Target, a TonB protein from Pseudomonas: MLAHLQKYKKYPPGAQRSGKEGMNRLRFVVDGEGNVLSYELEGRSGNADLDRATLEMIRKAQPLPKPPADLLKNGSVELVAPFVYNIDKRRR

Starting antibody Fv: VH: QVQLKQSGPGLVQPSQSLSITCTVSGFSLTSYIVHWVRQSPGKGLEWLGVIYNRGNTKYNTPFTSRLSINKDNSKSQVFFKMNSLQSNDTAIYYCARTIKYEPHVMAYWGQGTLVTVSA VL: DILLTQSPVILSVSPGERVSFSCRASQSVLDELHWYQQRTNGSPRLLIKYASELVDGIPSRFSGSGSGTDFTLSINSVESEDIADYYCQQVLSRPFTFGAGTKLELK

Backbone model:
Amino acid sequence: MLAHLQKYKKYPPGAQRSGKEGMNRLRFVVDGEGNVLSYELEGRSGNADLDRATLEMIRKAQPLPKPPADLLKNGSVELVAPFVYNIDKRRR
Amino acid sequence: QVQLKQSGPGLVQPSQSLSITCTVSGFSLTSYIVHWVRQSPGKGLEWLGVIYNRGNTKYNTPFTSRLSINKDNSKSQVFFKMNSLQSNDTAIYYCARTIKYEPHVMAYWGQGTLVTVSA
Amino acid sequence: DILLTQSPVILSVSPGERVSFSCRASQSVLDELHWYQQRTNGSPRLLIKYASELVDGIPSRFSGSGSGTDFTLSINSVESEDIADYYCQQVLSRPFTFGAGTKLELK
Repeated sequence: MLAHLQKYKKYPPGAQRSGKEGMNRLRFVVDGEGNVLSYELEGRSGNADLDRATLEMIRKAQPLPKPPADLLKNGSVELVAPFVYNIDKRRR
Repeated sequence: QVQLKQSGPGLVQPSQSLSITCTVSGFSLTSYIVHWVRQSPGKGLEWLGVIYNRGNTKYNTPFTSRLSINKDNSKSQVFFKMNSLQSNDTAIYYCARTIKYEPHVMAYWGQGTLVTVSA
Repeated sequence: DILLTQSPVILSVSPGERVSFSCRASQSVLDELHWYQQRTNGSPRLLIKYASELVDGIPSRFSGSGSGTDFTLSINSVESEDIADYYCQQVLSRPFTFGAGTKLELK
């Protein structure tokens, strides 16, 4: 699940150039087919571009990998995950 | 083609219950979610809640004690029930389906059901 | 709840004029804002999703802009069929909320 989402997470170029870092938290509900039924920012990063990037990521990443059947409750699972945006320390 | 057809207008006595049926065609309720929105003179457009493809629901907080949304996938019907109506519940009630992969984008709307709560 | 304030309440225009509708949020909604048209006796019709994305089948004279707290819907050349009420809706956080609308009418 998280490795799949990382493929669609994009550091906004403007935020990256400006050195903006942060972490947001996303609450989302996934069905047995990998469809996202709902999503909501549970915690904002303090930067609107980073928050928008996470919302675009969850929309574009669908369908997600199918959740393991033992995690489904009435055909879906609710997850809360952090998404971290850090600048590579090697950049000068 | 996607259609959402709602049961007709209703006159409801104070404290009674409202029931609306939203009958859908052109898609399966097992694959899509349905939101409910009402439009009243006092509060305008107001989001009421949602029923997900598996039948679980979320309601706008003021309505949690008196709103019940259910569905029958085999009949392609969503059922909206609200108890204890008062005059400020007079409104047009809508069901609306989302776009695939976009659960917050209400792109397909029923024709609306005018509900009048008598004084 | 996030309050959406639309202004003005009424816009009066002649066909062919450019018109703009304003929606201001009480707190940032990022780009999570949609625009709807509602004709007399009609249901809401989705025009713009995510502040600026034109929905399939909507004429290209409609456009949306803005982010955060200030949003604009524009019609670059009004046609008579555009006479309607226009609403913004935020979907960043529950409960999803709508503005009170702006009525577009002909002079």

The site runs from a target strand carrying Leu37, Ser38, Tyr39 and Glu40 to a helix presenting Ala48, Asp51, Arg52, Leu55 and Arg59, with loop residues Gln62, Pro63 and Gly75 at its edges. The heavy chain covers most of the strand and these loops, while the light chain mainly meets the helix.

Binder positions carry H: or L: and are numbered sequentially along each chain; unprefixed residues are the target's. Each mutant is compared with the parent sequence, the best design up to that point. Every structure and binding effect here is computed, not measured.

## Mutant 1

H:Y101I/L:Y50D/L:L92M changes three loops. In CDR-H3, H:Tyr101 lies against Gln62 and Pro63, its backbone hydrogen-bonding to Gln62. L:Tyr50 in CDR-L2 rests on Arg59, and L:Leu92 in CDR-L3 grazes Leu41, Arg44 and Leu55.

Predicted binding is greatly weakened. H:Ile101 loses the hydrogen bond and Pro63, L:Asp50 hardly reaches Arg59, and L:Met92 only brushes Arg44. H:Glu102 moves against Arg59, but probably cannot replace the surface of two aromatic rings.

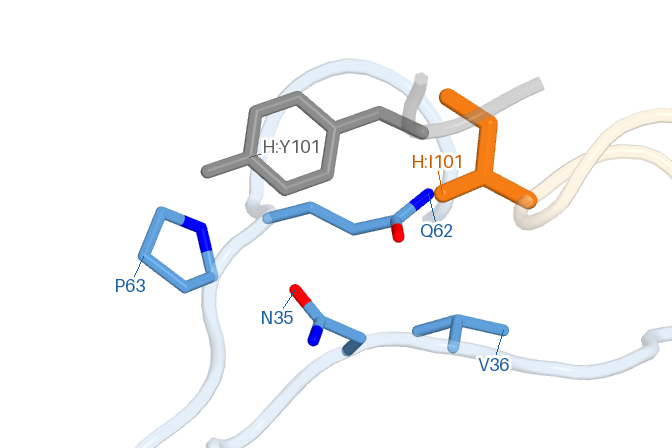
H:Y101I near Gln62 and Pro63, with the old side chain gray, the new one orange and target residues blue. Throughout, dashed lines are the polar contacts of just the one model drawn; the text goes by what most predictions agree on, which may be fewer bonds.

## Mutant 2

H:Y101R/L:Y50K puts positive charges in place of the tyrosines on Gln62/Pro63 and Arg59.

The binder appears, in the model, to bind less tightly. H:Arg101 preserves the tyrosine's contacts, but L:Lys50 sits close to Arg59. Repulsion there is a likely cost, even though L:Asp31 gains a salt bridge to that arginine.

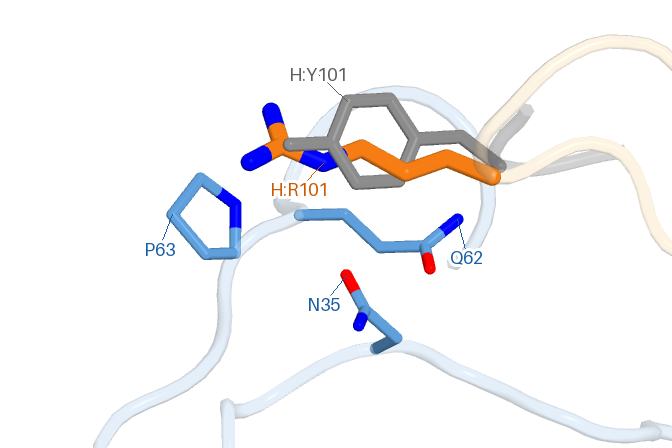
H:Y101R beside Asn35, Gln62 and Pro63.

## Mutant 3

H:K100H/H:P103F/H:H104V reworks CDR-H3. H:Lys100 has no stable contact, H:Pro103 sits on Leu37 and Tyr39, and H:His104 leans on Tyr39.

The computed effect is strongly unfavorable. H:His100 remains uninvolved, H:Phe103 adds Ser38, and H:Val104 nearly loses Tyr39. Contacts shift elsewhere too, with L:Leu30 leaving Ala48. Removing the proline may loosen the loop, and valine may be too short for Tyr39.

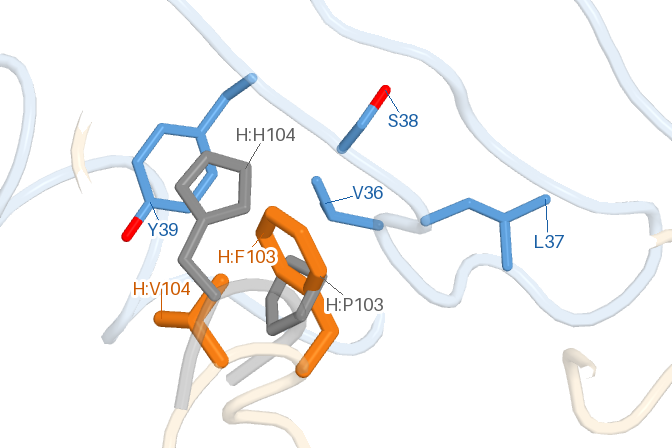
H:P103F/H:H104V along Leu37, Ser38 and Tyr39.

## Mutant 4

H:Y101L/L:R94L replaces the tyrosine on Gln62 and Pro63, along with the CDR-L3 arginine that pairs with Glu40.

Binding is predicted to weaken. H:Leu101 keeps the backbone bond but trades Pro63 for Asn35, and L:Leu94 falls out of contact. H:Lys58 takes over the Glu40 salt bridge, so the lost packing, including that of H:Tyr52 against Leu37, may matter more than the charge.

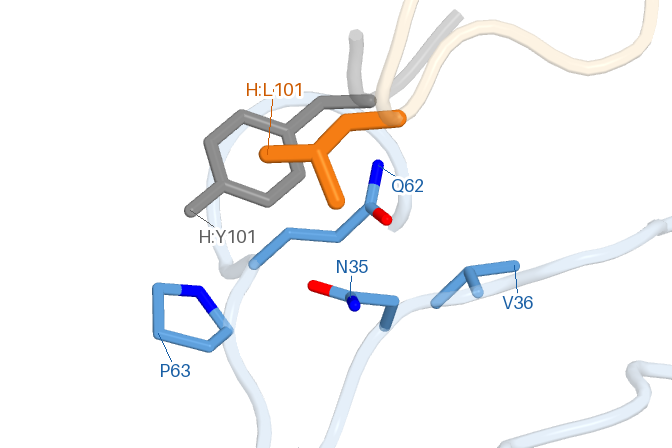
H:Y101L with Asn35, Gln62 and Pro63.

## Mutant 5

H:P103E/L:S28D/L:Y50E introduces acids at the proline on Leu37 and Tyr39, the CDR-L1 serine skimming Arg44, and the tyrosine on Arg59.

Modelled binding is far less tight, and no reliable pose emerges. Without contacts to inspect I can only guess, but a carboxylate is a poor partner for the hydrophobic Leu37/Tyr39 patch.

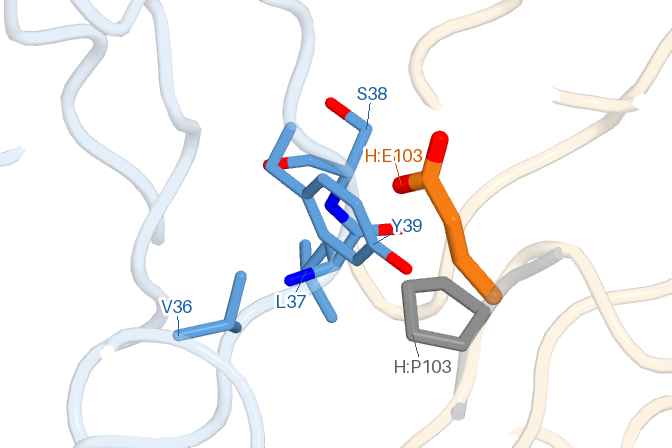
H:P103E near Leu37 and Tyr39, with the mutant laid onto the parent's pose.

## Mutant 6

L:L30F/L:D31Y enlarges two CDR-L1 residues facing the helix. L:Leu30 touches Ala48 and Asp51, and L:Asp31 forms a salt bridge with Arg52.

The pair is predicted to be very unfavorable. L:Phe30 exchanges Asp51 for Arg52, and L:Tyr31 touches Arg52 without the charge pairing. Two adjacent rings may be too bulky to seat well against this helix.

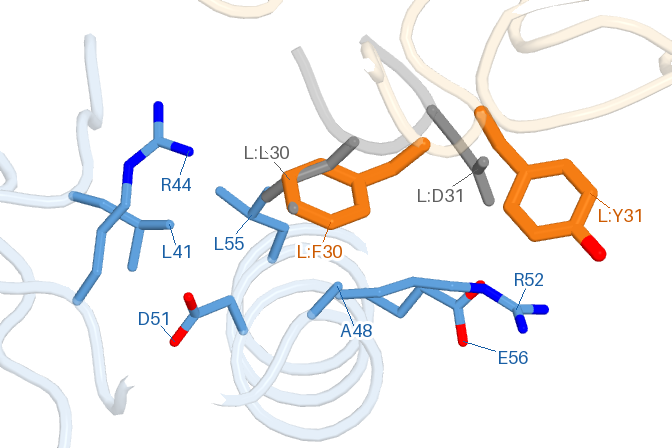
L:L30F/L:D31Y facing Ala48, Asp51 and Arg52.

## Mutant 7

L:Y50E/L:R94T removes the ring on Arg59 and the arginine paired with Glu40.

Computed binding weakens relative to the parent. L:Glu50 does form a salt bridge with Arg59, while L:Thr94 scarcely reaches Glu40. An exposed ion pair may be worth less than a tyrosine against the arginine, though the lost Glu40 pairing could also contribute.

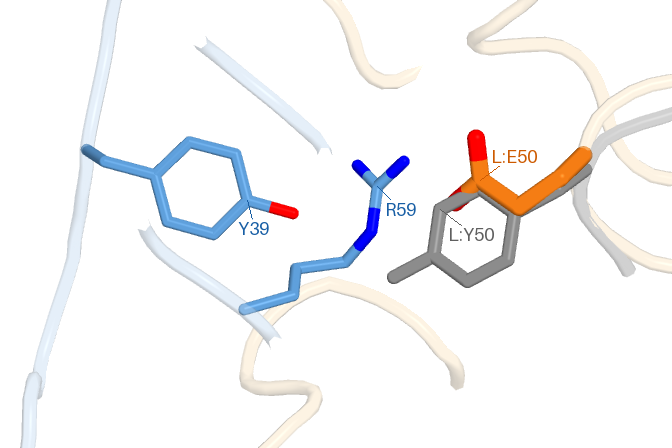
L:Y50E beside Tyr39 and Arg59.

## Mutant 8

H:R54K/H:P103F/L:E32Y alters the CDR-H2 arginine on Gly75, the proline on Leu37 and Tyr39, and the CDR-L1 glutamate that touches Leu55 and pairs with Arg59.

The binder is expected to bind much less tightly. H:Lys54 only brushes Asn74. H:Phe103 again adds Ser38, while H:His104 loses Tyr39. L:Tyr32 keeps Leu55 but cedes the Arg59 salt bridge to H:Glu102. Both phenylalanine mutants weaken the neighboring hold on Tyr39, which suggests the ring disturbs the loop.

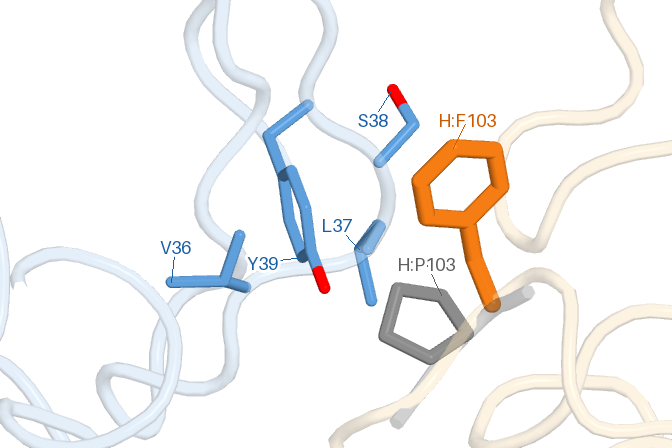
H:P103F over Leu37, Ser38 and Tyr39.

## Mutant 9

H:Y101L/L:L92W replaces the tyrosine on Gln62 and Pro63 and enlarges the leucine near Leu41, Arg44 and Leu55.

The predicted effect is severely unfavorable, and the model cannot place the binder with confidence. H:Leu101 still allowed a pose in mutant 4, so I suspect the tryptophan crowds the interface.

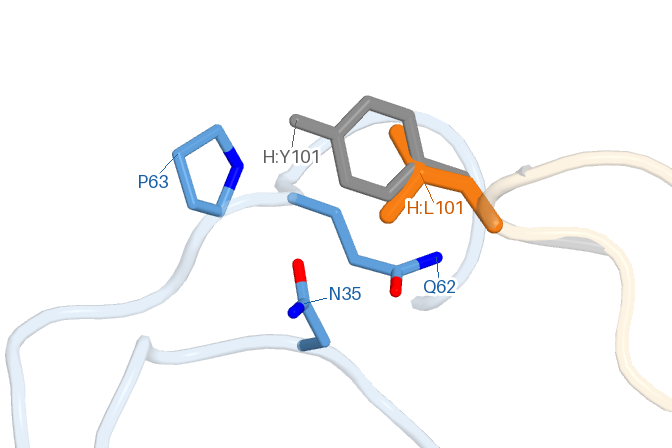
H:Y101L near Gln62 and Pro63, with the mutant superimposed on the parent's pose.

## Mutant 10

L:D31S/L:L92I shortens the aspartate paired with Arg52 and changes the branching of the leucine near Leu41, Arg44 and Leu55.

Predicted binding improves, and this becomes the parent sequence. L:Ser31 still touches Arg52 without a salt bridge, and L:Ile92 lightly contacts Glu40, Arg44 and Leu55. These contacts do not explain the gain, but the Arg52 ion pair seems dispensable.

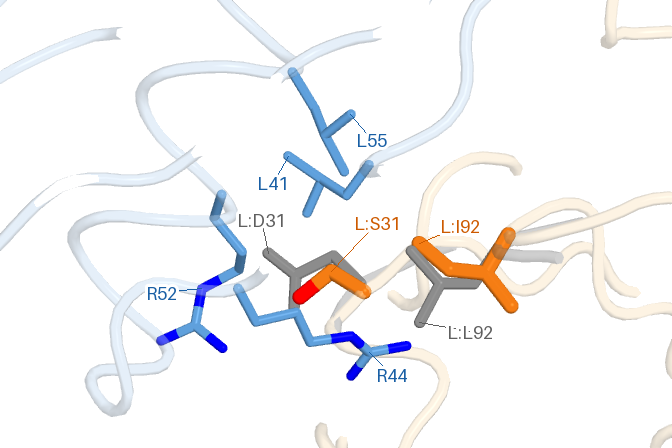
L:D31S/L:L92I with Arg44, Arg52 and Leu55.

## Mutant 11

In the new parent, H:Tyr52 rests on Leu37, H:Asn53 hydrogen-bonds to Asp31, and L:Glu32 holds Leu55 and Arg59. H:Y52H/H:N53L/L:E32L changes all three.

The binder appears by calculation to bind far less tightly, with no trustworthy pose. Leucine can make neither the hydrogen bond nor the salt bridge, so the mutant plausibly loses polar anchors on both sides of the site.

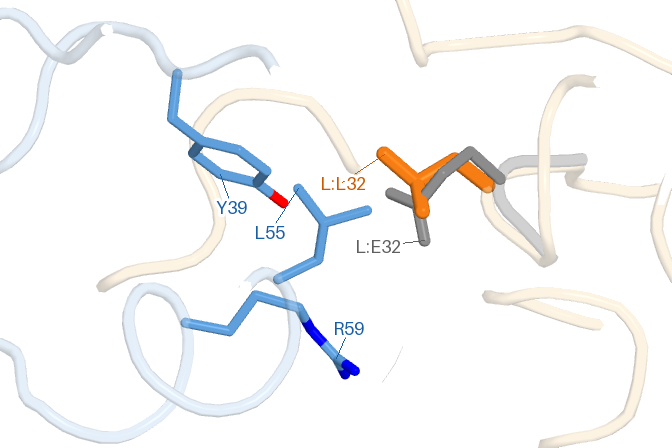
L:E32L near Tyr39, Leu55 and Arg59.

## Mutant 12

H:I33Y/H:Y101D changes a CDR-H1 isoleucine that grazes Leu37 and the tyrosine on Gln62 and Pro63.

The computed effect is about neutral, so the parent stays. H:Tyr33 lies against Val36 and Leu37 and hydrogen-bonds to the Val36 backbone. H:Asp101 keeps its bond to Gln62 but loses Pro63, and H:Asn53 releases Asp31. Gains and losses may simply cancel.

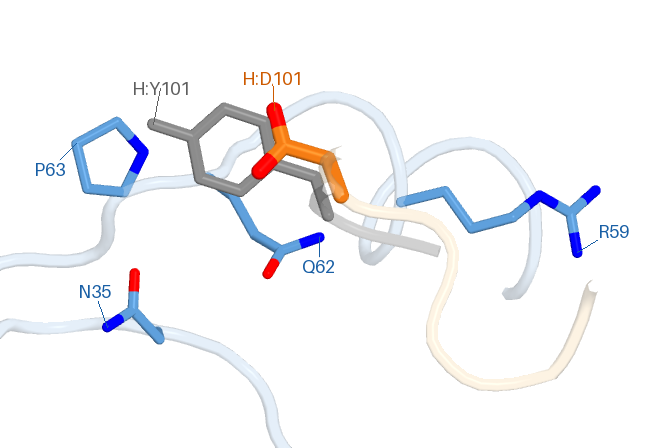
H:Y101D beside Gln62 and Pro63.

## Mutant 13

H:Y52F/H:R54K/L:R94E changes the tyrosine on Leu37 and two arginines that are now peripheral: H:Arg54 skims Glu33 and Gly75, and L:Arg94 skims Ser38 and Glu40.

Binding is predicted to improve, and the mutations carry forward. H:Phe52 keeps Leu37, H:Lys54 settles on Gly75, and H:Asn56 gains a hydrogen bond to Ser76. A better seated CDR-H2 is the likely reason. L:Glu94 stays marginal to Glu40, which may be why the like charge is tolerated.

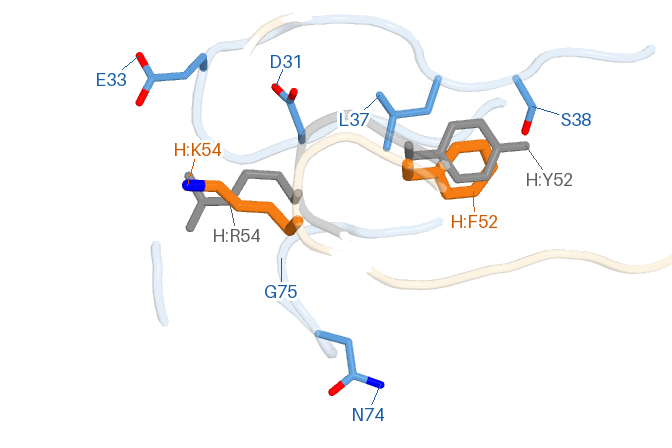
H:Y52F/H:R54K with Leu37, Ser38 and Gly75.

## Mutant 14

H:I33F/H:N53I/L:L30F replaces the isoleucine near Leu37, the asparagine bonded to Asp31, and the leucine on Ala48 and Asp51.

Modelled binding is much less tight. H:Phe33 engages Leu37, and L:Phe30 leaves Ala48 to spread over Leu41, Arg44, Asp51 and Leu55. But H:Ile53 loses Asp31, and CDR-H2 also lets go of Gly75 and Ser76. The added hydrophobic contact seems to come at the expense of that loop's anchoring.

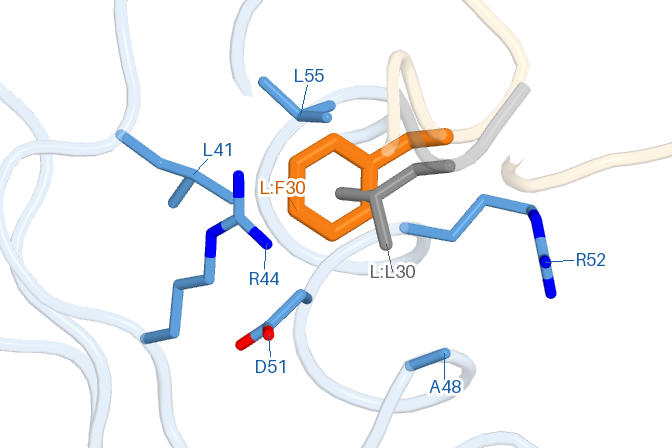
L:L30F among Leu41, Arg44, Asp51 and Leu55.

## Mutant 15

H:K58T/L:S28D/L:I92D alters a lysine grazing Ser38, a serine whose backbone now bonds to Arg44, and the isoleucine near Glu40, Arg44 and Leu55.

The predicted effect is strongly unfavorable. H:Thr58 loses contact, L:Asp28 keeps the backbone bond, and L:Asp92 forms a salt bridge with Arg44. Meanwhile H:Asn56 loses Ser76 and L:Ser93 leaves Glu40. Pairing with Arg44 may pull the binder away from more useful contacts.

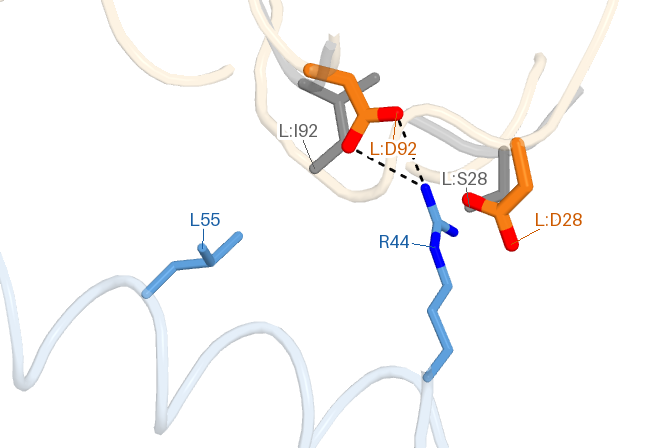
L:S28D/L:I92D near Arg44 and Leu55.

## Mutant 16

H:N53T/H:K54G changes the asparagine bonded to Asp31 and the lysine on Gly75.

Computed binding improves, giving a new parent sequence. H:Thr53 keeps the hydrogen bond, while H:Gly54 only skims Asn74 and Gly75. H:Phe52 now reaches Val29 and Ser38 as well, and H:Ile33 closes on Leu37. The more compact loop probably fits closer to the sheet, though the two mutations cannot be separated.

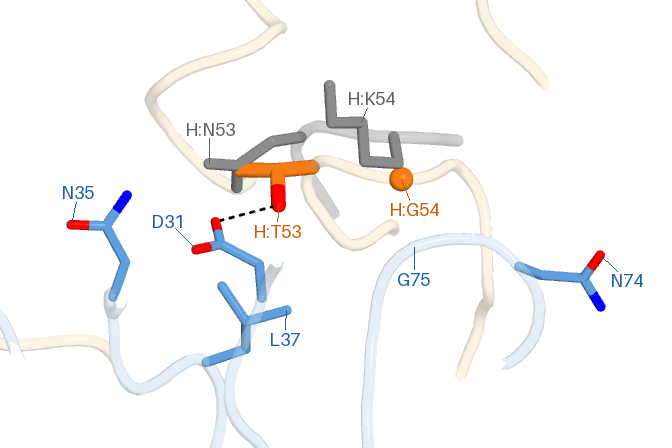
H:N53T/H:K54G with Asp31, Asn74 and Gly75.

## Mutant 17

H:T53Q/H:Y101N lengthens the residue bonded to Asp31 and shrinks the one on Gln62 and Pro63.

The binder is expected to bind less tightly. H:Gln53 loses the hydrogen bond, and H:Asn101 keeps Gln62 but not Pro63. H:Ile33 slips off Leu37, H:Phe52 off Val29, and H:Asn56 off the Lys73 backbone. Glutamine may be too long to let CDR-H2 sit close.

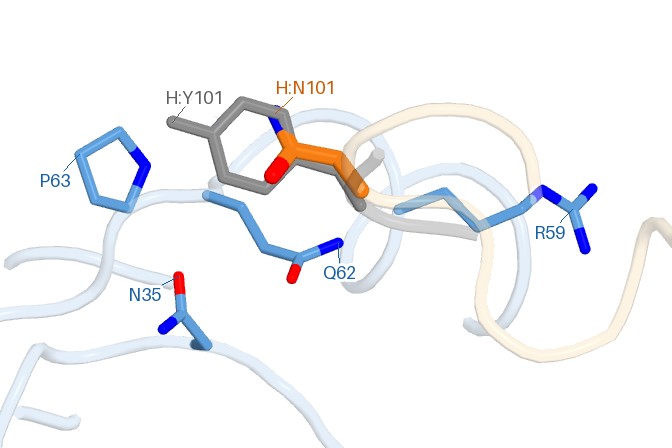
H:Y101N near Gln62 and Pro63.

## What the target favors

The best design is mutant 16, which differs from the start by H:Y52F/H:N53T/H:R54G/L:D31S/L:L92I/L:R94E. It has a confidently modelled interface and far better predicted binding.

Final sequence: VH: QVQLKQSGPGLVQPSQSLSITCTVSGFSLTSYIVHWVRQSPGKGLEWLGVIFTGGNTKYNTPFTSRLSINKDNSKSQVFFKMNSLQSNDTAIYYCARTIKYEPHVMAYWGQGTLVTVSA VL: DILLTQSPVILSVSPGERVSFSCRASQSVLSELHWYQQRTNGSPRLLIKYASELVDGIPSRFSGSGSGTDFTLSINSVESEDIADYYCQQVISEPFTFGAGTKLELK

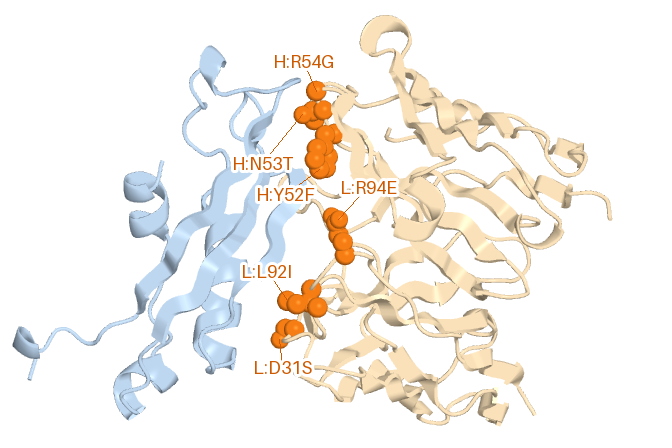
The final complex, target pale blue and binder pale orange, with side chains that differ from the start as orange spheres.

On the sheet, the predictions favor hydrophobic cover for Leu37 and Tyr39 from H:Ile33, H:Phe52, H:Pro103 and H:His104. CDR-H2 does best when compact, with a short hydrogen-bonding residue at H:53 for Asp31, glycine at H:54, and H:Asn56 bonding to Lys73, Asn74 and Ser76. H:Tyr101 supplies a backbone bond to Gln62 and a ring for Pro63.

On the helix, they favor L:Leu30 against Ala48 and Asp51, a small residue at L:31, and L:Glu32 with L:Tyr50 around Arg59. Isoleucine suits L:92, while L:Ser28 and L:Ser93 add contacts to Arg44 and Glu40.

They disfavor bulky rings at L:30 to L:32, L:92 and H:103, hydrophobic or long side chains at H:53, and charges at L:50. Because the mutations came in groups, these preferences are inferences, but throughout the series a close fit is predicted to serve better than an extra salt bridge.